Nanobody mutations against a Salmonella enterica phage tail protein

Target, a phage tail protein from Salmonella enterica: MPVTVALAKDTPEIRTAIIAELNALMLRDGAPSGKIYVSRISEAISLATGEVAHQLRVPAADVVLGKTELPVLGNITWATYTGENG

Starting nanobody, numbered sequentially along the chain: QVQLQESGGGLVQPGGSLRLSCAASGLTDNTYIMGWFRQAPGKEREFVAMILWITGRTDYADSVKGRFTISRDNGKNTVYLQMDSLKPEDTAVYYCAAVKANYYELDTVVTLYSWGQGTQVTVSS

Here is the predicted structure of the unmutated complex.
């Protein structure tokens, strides 16, 4: 599951906490043939200690998981926070 | 490499309690998520509980909320699962898990999973 997110406050510590929360989401909700709601992805990012505000760019819609044995977090792109409608 | 050793499983009557332990070695930093999964005969492995090492935040499967408590020893790399009010449907092999995401160039993340060997919990009269 690739992710593109912009952070209002972007530090190595916050990035690490976000990755941990996204992996926790994959463990909890990442069942084969499951669905990961985009609202839950945004919730997981907001749970990260130190996170202030973010803009979730990818995924832009709920993610349907295929028949995989282990769902995994894909590439993370850290975008520039430029405003809500950048 | 992360190695996990579970202990504390056994036979217990309904309504009873058990405490599982998972000793972890090879943890290189605080970015791991530690957790417990279980697998009953004829069923798929299911999530039970997890704790984020960096923050201490916990989460639970709905079927165990209010009955099970995950915790950690900050001075040791050990995770516990306190299981109270046990029911026959809690009978399973319980597995400890550790999950780590590593950073690579270009913001690529590789998620690594490590599993323990499992410990049997049986809840029966």
């Amino acid at each position: 599951m690739p992710v593109t997110v912009a952070l209002a406050k972007d530090t190595p510590e916050i990035r690490t906490a976000i990755i941990a929360e996204l992996n926790a989401l994959m463990l909890r909700d990442g069942a084969p043939s499951g669905k990961i709601y985009v609202s839950r992805i945004s919730e997981a990012i907001s749970l990260a200690t130190g996170e202030v505000a973010h803009q979730l760019r990818v995924p832009a819609a709920d993610v349907v998981l295929g028949k995989t044995e282990l769902p995994v977090l894909g590439n993370i792109t850290w975008a520039t926070y430029t405003g809500e409608n950048g | 490499q992360v190695q996990l050793q579970e202990s504390g499983g056994g036979l217990v009557q309904p309504g009873g309690s058990l405490r599982l332990s998972c000793a972890a070695s090879g943890l290189t930093d605080n970015t791991y998520i530690m957790g417990w999964f279980r697998q009953a005969p004829g069923k798929e492995r299911e999530f039970v509980a997890m704790i984020l090492w960096i923050t201490g935040r916990t989460d639970y499967a709905d079927s165990v909320k209010g009955r099970f408590t995950i915790s950690r020893d900050n001075g040791k790399n050990t995770v516990y699962l306190q299981m109270d009010s046990l029911k026959p449907e809690d009978t399973a092999v319980y597995y400890c898990a550790a999950v780590k995401a590593n950073y690579y160039e270009l913001d690529t993340v590789v998620t690594l999973y490590s599993w323990g060997q499992g410990t049997q919990v049986t809840v029966s009269s």

All structures and outcomes here were computed by a structure prediction model, and none has been tested experimentally.

The first step combined I33V in CDR1 with K100S in CDR3, and predicted binding was much stronger. The shorter V33 kept contact with target N23, A24 and L27 but gave up A20, while S100 only grazed target N23. Nearby, binder T31 settled against target I19 and A20 and hydrogen-bonded to N23 through backbone. The smaller side chains may have let CDR1 sit closer to the helix. The pair became the baseline.

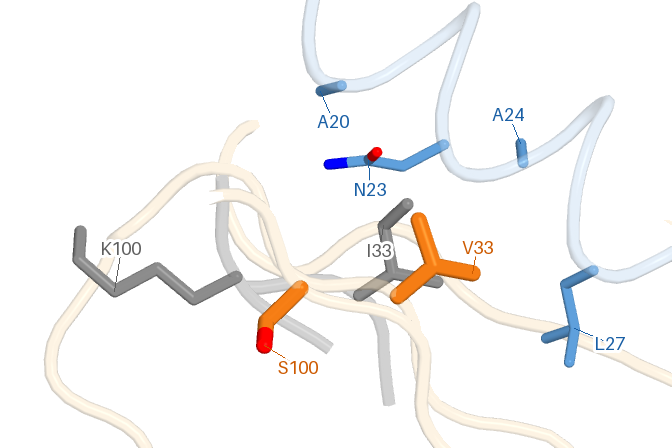
I33V and K100S (old side chains gray, new ones orange) with target A20, N23, A24 and L27 (blue). Dashes in these pictures mark polar contacts in a single prediction; a bond that most other predictions lack is treated as absent in the text.

Next, T31N, T55V and Y103R left predicted binding about the same. N31 hydrogen-bonded to the backbone of target T16 but lacked threonine's contacts with I19, A20 and N23. R103 let go of target I19, and position 55 remained peripheral. A new hydrogen bond from binder T111 to target N23 may have offset the losses. The baseline stayed.

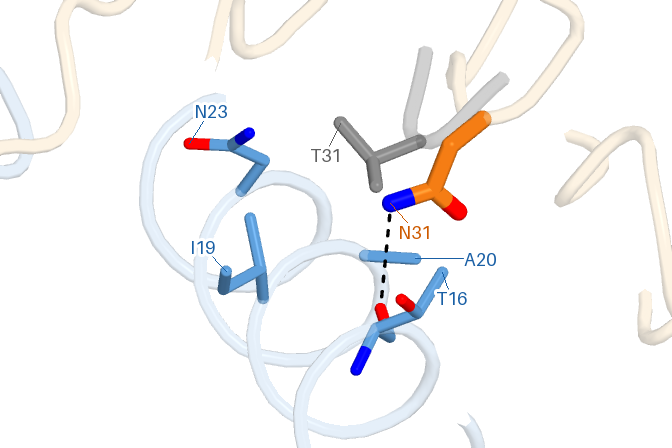
T31N with target T16, I19, A20 and N23.

T31I with Y113W was predicted to be very damaging. Isoleucine has no hydroxyl, and I31 lost all of threonine's steady contacts, including the hydrogen bonds to target N23. In CDR3, W113 still reached target M26 and P71 and added L27, but lost L70 and the bond to the M26 backbone. Either loss of polar contact could have mattered.

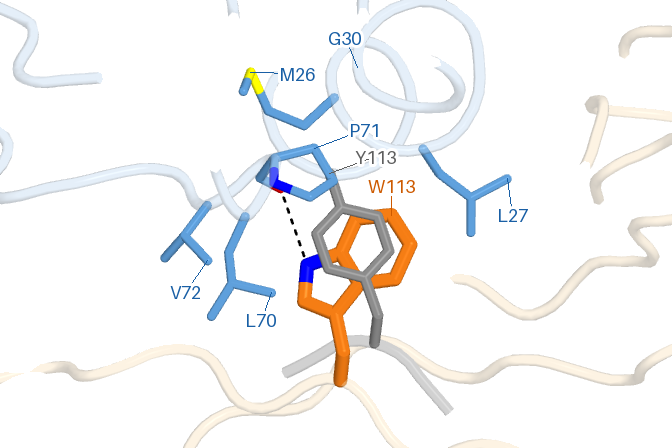
Y113W with target M26, L27, G30, L70, P71 and V72.

I54L in CDR2 and A101R in CDR3 were expected to enhance affinity. Where isoleucine had met only target T16, L54 also covered A17 and A20, small residues that leave room for a hydrophobic partner. Alanine had hardly reached the target, whereas R101 lay against target L73 and hydrogen-bonded to the backbone of L73 and G74. Arginine suits such a loop because it is long and can donate to exposed carbonyls. Both mutations joined the baseline.

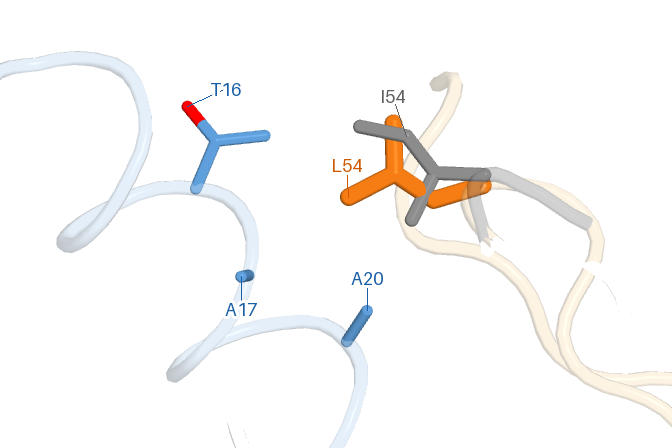
I54L with target T16, A17 and A20.

With N30T, V99L and R101M, the nanobody was less likely to bind, by the model. Position 30 stayed marginal, and L99 touched target N23, M26 and L27 just as valine had. M101 rested on target I19 but could not make arginine's hydrogen bonds to the loop, the likeliest cost.

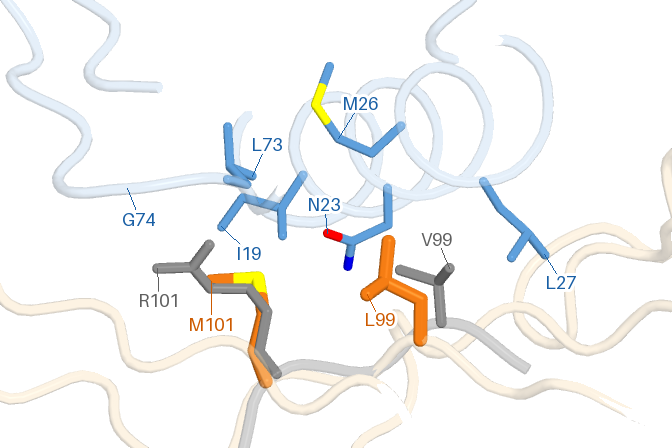
V99L and R101M with target I19, N23, M26, L27, L73 and G74.

Predicted binding was also weaker with L52I and R101A. I52 kept leucine's partners, target A20, E21 and A24, although binder M50 slipped off target L27 and R28, and binder L54 off A17. Alanine at 101 again fell short of the target loop. Both the lost reach and a disturbed CDR2 may have contributed.

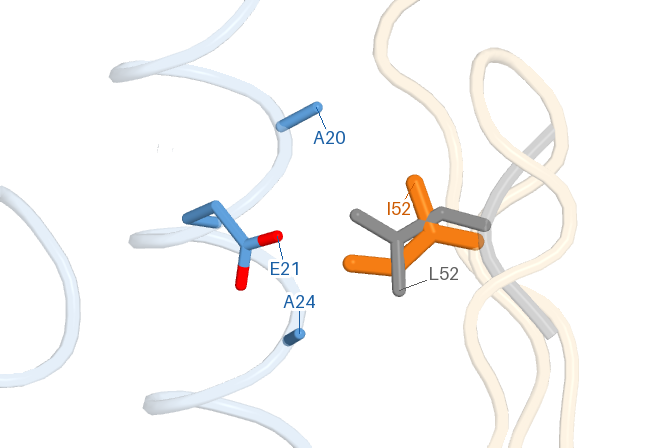
L52I with target A20, E21 and A24.

G35P plus R101L was predicted to weaken binding sharply. P35 gained contact with target L27, but L101 traded the loop hydrogen bonds for target I19, and binder T31 lost its hold on target I19 and A20. Proline may have distorted the strand at the end of CDR1, on top of the loss of arginine.

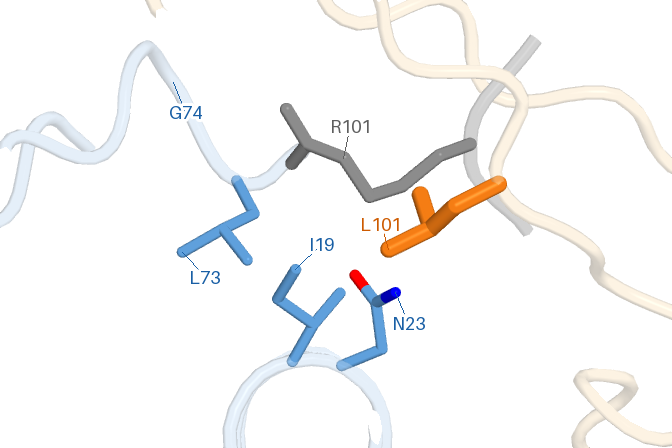
R101L with target I19, N23, L73 and G74.

The step with N30F and D59N made binding far less likely, by the model. The complex could not be placed reliably, so there were no new contacts to read. N30 had only skimmed target T16, but D59 in CDR2 had formed a salt bridge with target R28, which neutral asparagine cannot reproduce.

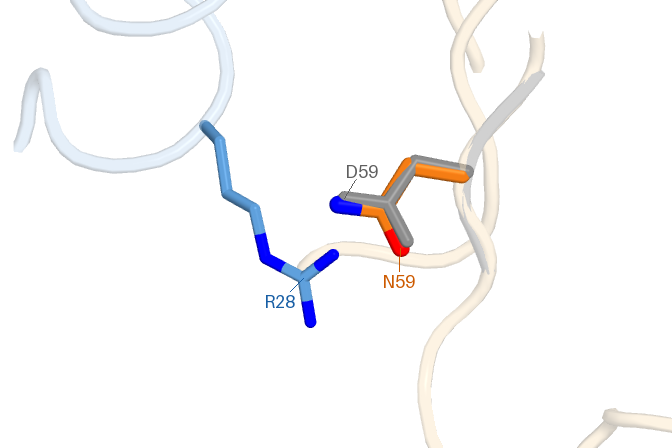
D59N with target R28, the variant overlaid on the earlier design's pose.

Y32L and D59V were expected to reduce affinity greatly. L32 made firmer contact with target N23 than tyrosine had, but V59 lost the salt bridge to target R28. The nanobody shifted, and binder T31 came away from target I19 and A20. Together with the previous step, this suggested that the acid at 59 helps fix the orientation.

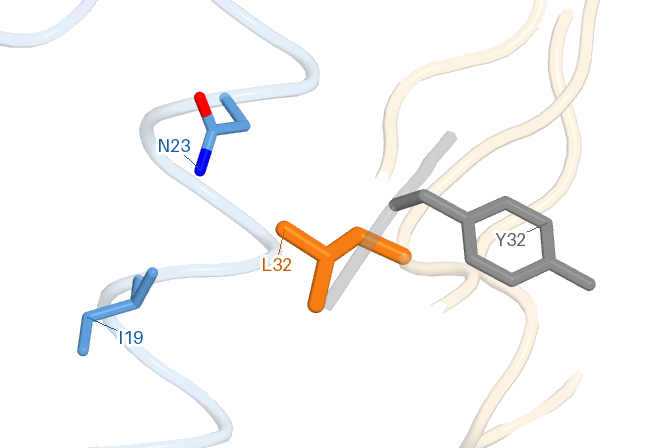
Y32L with target I19 and N23.

Combining V33A, R101A and T111V was predicted to be highly damaging. A33 no longer reached target N23, and A101 lost the loop. V111, threonine's shape without the hydroxyl, lost both the contact with target V72 and the hydrogen bond to the L73 backbone. Every mutation removed something, so the blame could not be assigned to one.

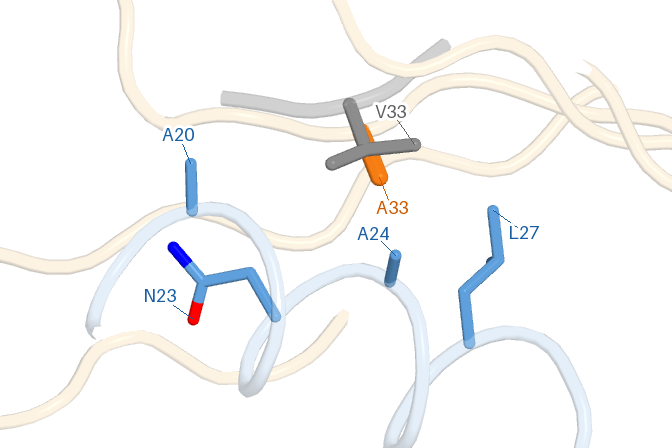
V33A with target A20, N23, A24 and L27.

S100T, R101D and Y113F gave weaker predicted binding. Position 100 had no steady contact either way. D101, short and negative, was a poor partner for backbone carbonyls and lost target L73 and G74. F113 moved from target M26, L70 and P71 to L27, giving up tyrosine's hydrogen bond to P71.

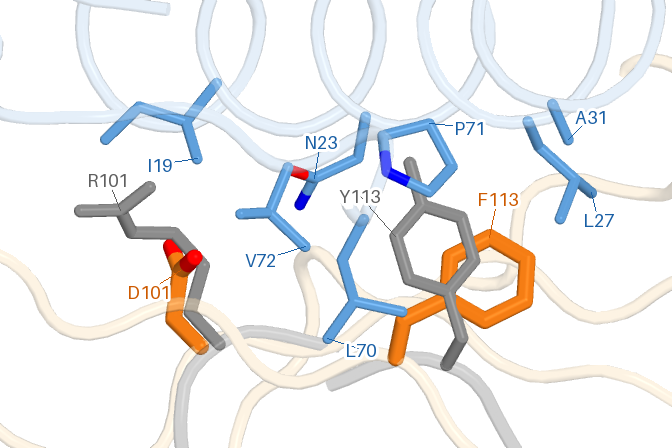
Y113F and R101D with target I19, N23, L27, A31, L70, P71 and V72.

Predicted binding was far weaker with N30A, G35D and T55S, and no dependable binding mode emerged. None of the original residues had more than brushed the target, so lost contacts did not explain this. One possibility is that D35 put a charge in a tight space beside hydrophobic target L27.

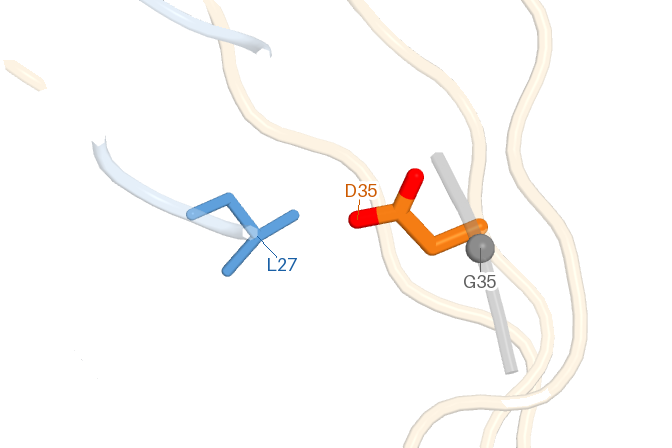
G35D with target L27.

T31R and L52M were predicted to weaken binding severely, and the model could not settle on a complex. T31 had fitted against target I19, A20 and N23, where arginine may simply be too large. L52 had covered target A20, E21 and A24, and flexible methionine may have fitted less well.

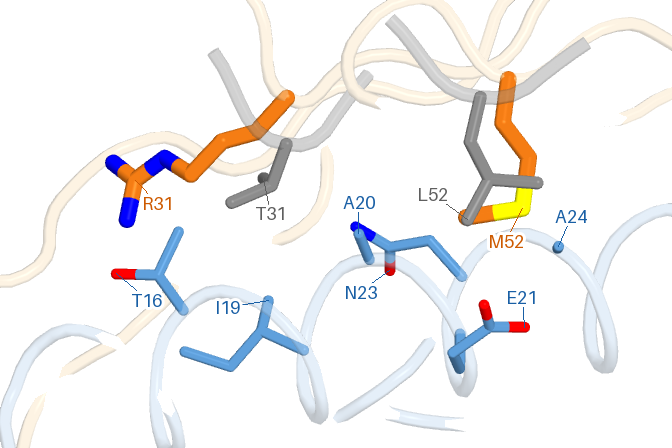
T31R and L52M with target T16, I19, A20, E21, N23 and A24.

R57N, T111S and Y113F were predicted to be advantageous, even though N57 in CDR2 gave up arginine's salt bridge with target E21. S111 hydrogen-bonded to target N23 and paired backbone to backbone with V72 and L73. F113 left target M26, L70 and P71 for a hydrophobic patch formed by L27, G30, A31 and V72, while binder V110 and L112 closed onto target P71.

Y113F had appeared earlier in a weaker variant that lacked R101, so its value may depend on the rest of CDR3. Here the small serine plausibly let that loop lie closer to the target. All three mutations entered the baseline.

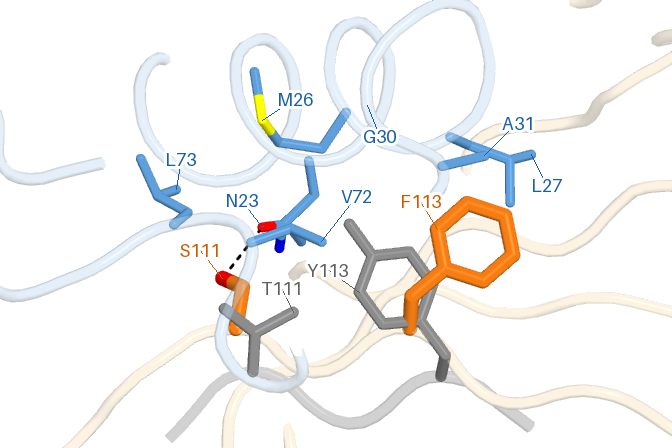
Y113F and T111S with target N23, M26, L27, G30, A31, V72 and L73.

V33I and L54I, both reversions, left the nanobody much less likely to bind, by the model, and its placement became uncertain. V33 had lain against target N23, A24 and L27, and L54 against T16, A17 and A20. The result supported keeping valine and leucine together, without showing which mattered more.

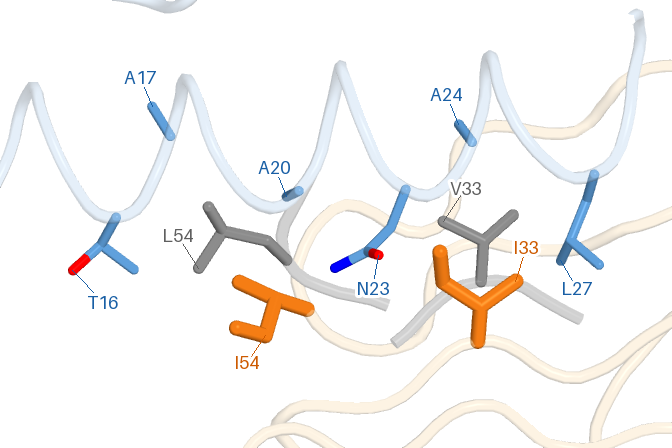
V33I and L54I with target T16, A17, A20, N23, A24 and L27.

R101T with S111L was expected to reduce affinity substantially. T101 kept target I19 and gained a hydrogen bond to N23, but lost the one to G74. L111 touched target M26 and L73, yet serine's bond to N23 and its backbone pairing disappeared, and binder V110 left target P71 and G74. Leucine's bulk probably pushed the loops apart.

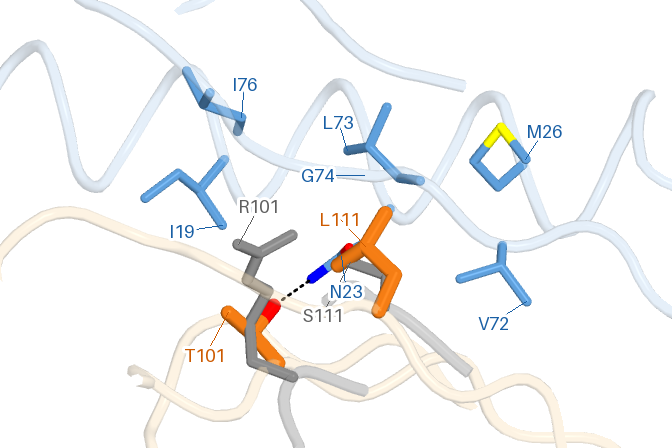
S111L and R101T with target I19, N23, M26, V72, L73, G74 and I76.

The best design overall carried I33V, I54L, R57N, K100S, A101R, T111S and Y113F. Its modelled interface was confident, and its predicted binding was far stronger than that of the starting nanobody.

Final nanobody: QVQLQESGGGLVQPGGSLRLSCAASGLTDNTYVMGWFRQAPGKEREFVAMILWLTGNTDYADSVKGRFTISRDNGKNTVYLQMDSLKPEDTAVYYCAAVSRNYYELDTVVSLFSWGQGTQVTVSS

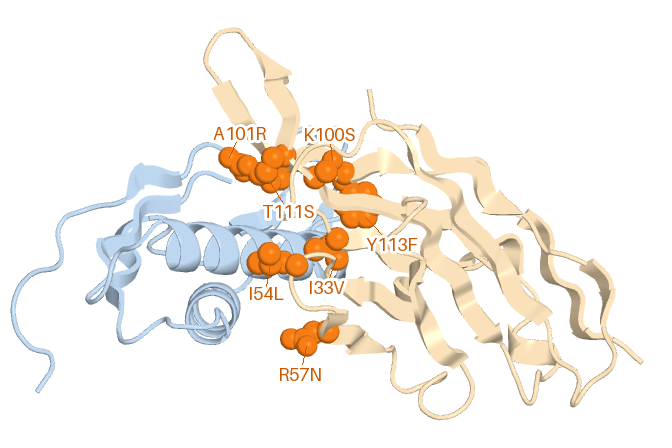
The final complex, with the target pale blue, the nanobody pale orange and the mutated side chains as orange spheres.

The predictions favored a binder that covers the target helix from T16 to R28 with close-fitting, mostly hydrophobic side chains. That meant binder V33, F37, M50 and V99 around target L27, with binder L52 and L54 along the alanine-rich face. Polar anchors completed the fit: binder T31 at target N23, and the acidic binder D59 at target R28. The salt bridge to target E21 appeared dispensable.

At the target loop from P71 to G74, the predictions favored backbone hydrogen bonding, through a long donor at binder 101 (arginine) and a small hydroxyl residue at 111 (serine). Beside these, binder V110 and L112 covered target P71, and F113 filled the patch next to target L27.

Every variant that replaced R101 or D59 was predicted to bind more weakly, as were those with isoleucine or arginine at 31, proline or aspartate at 35, or a hydrophobic residue at 111. These are the changes to avoid, though each came with other mutations, so the evidence against any single one is indirect.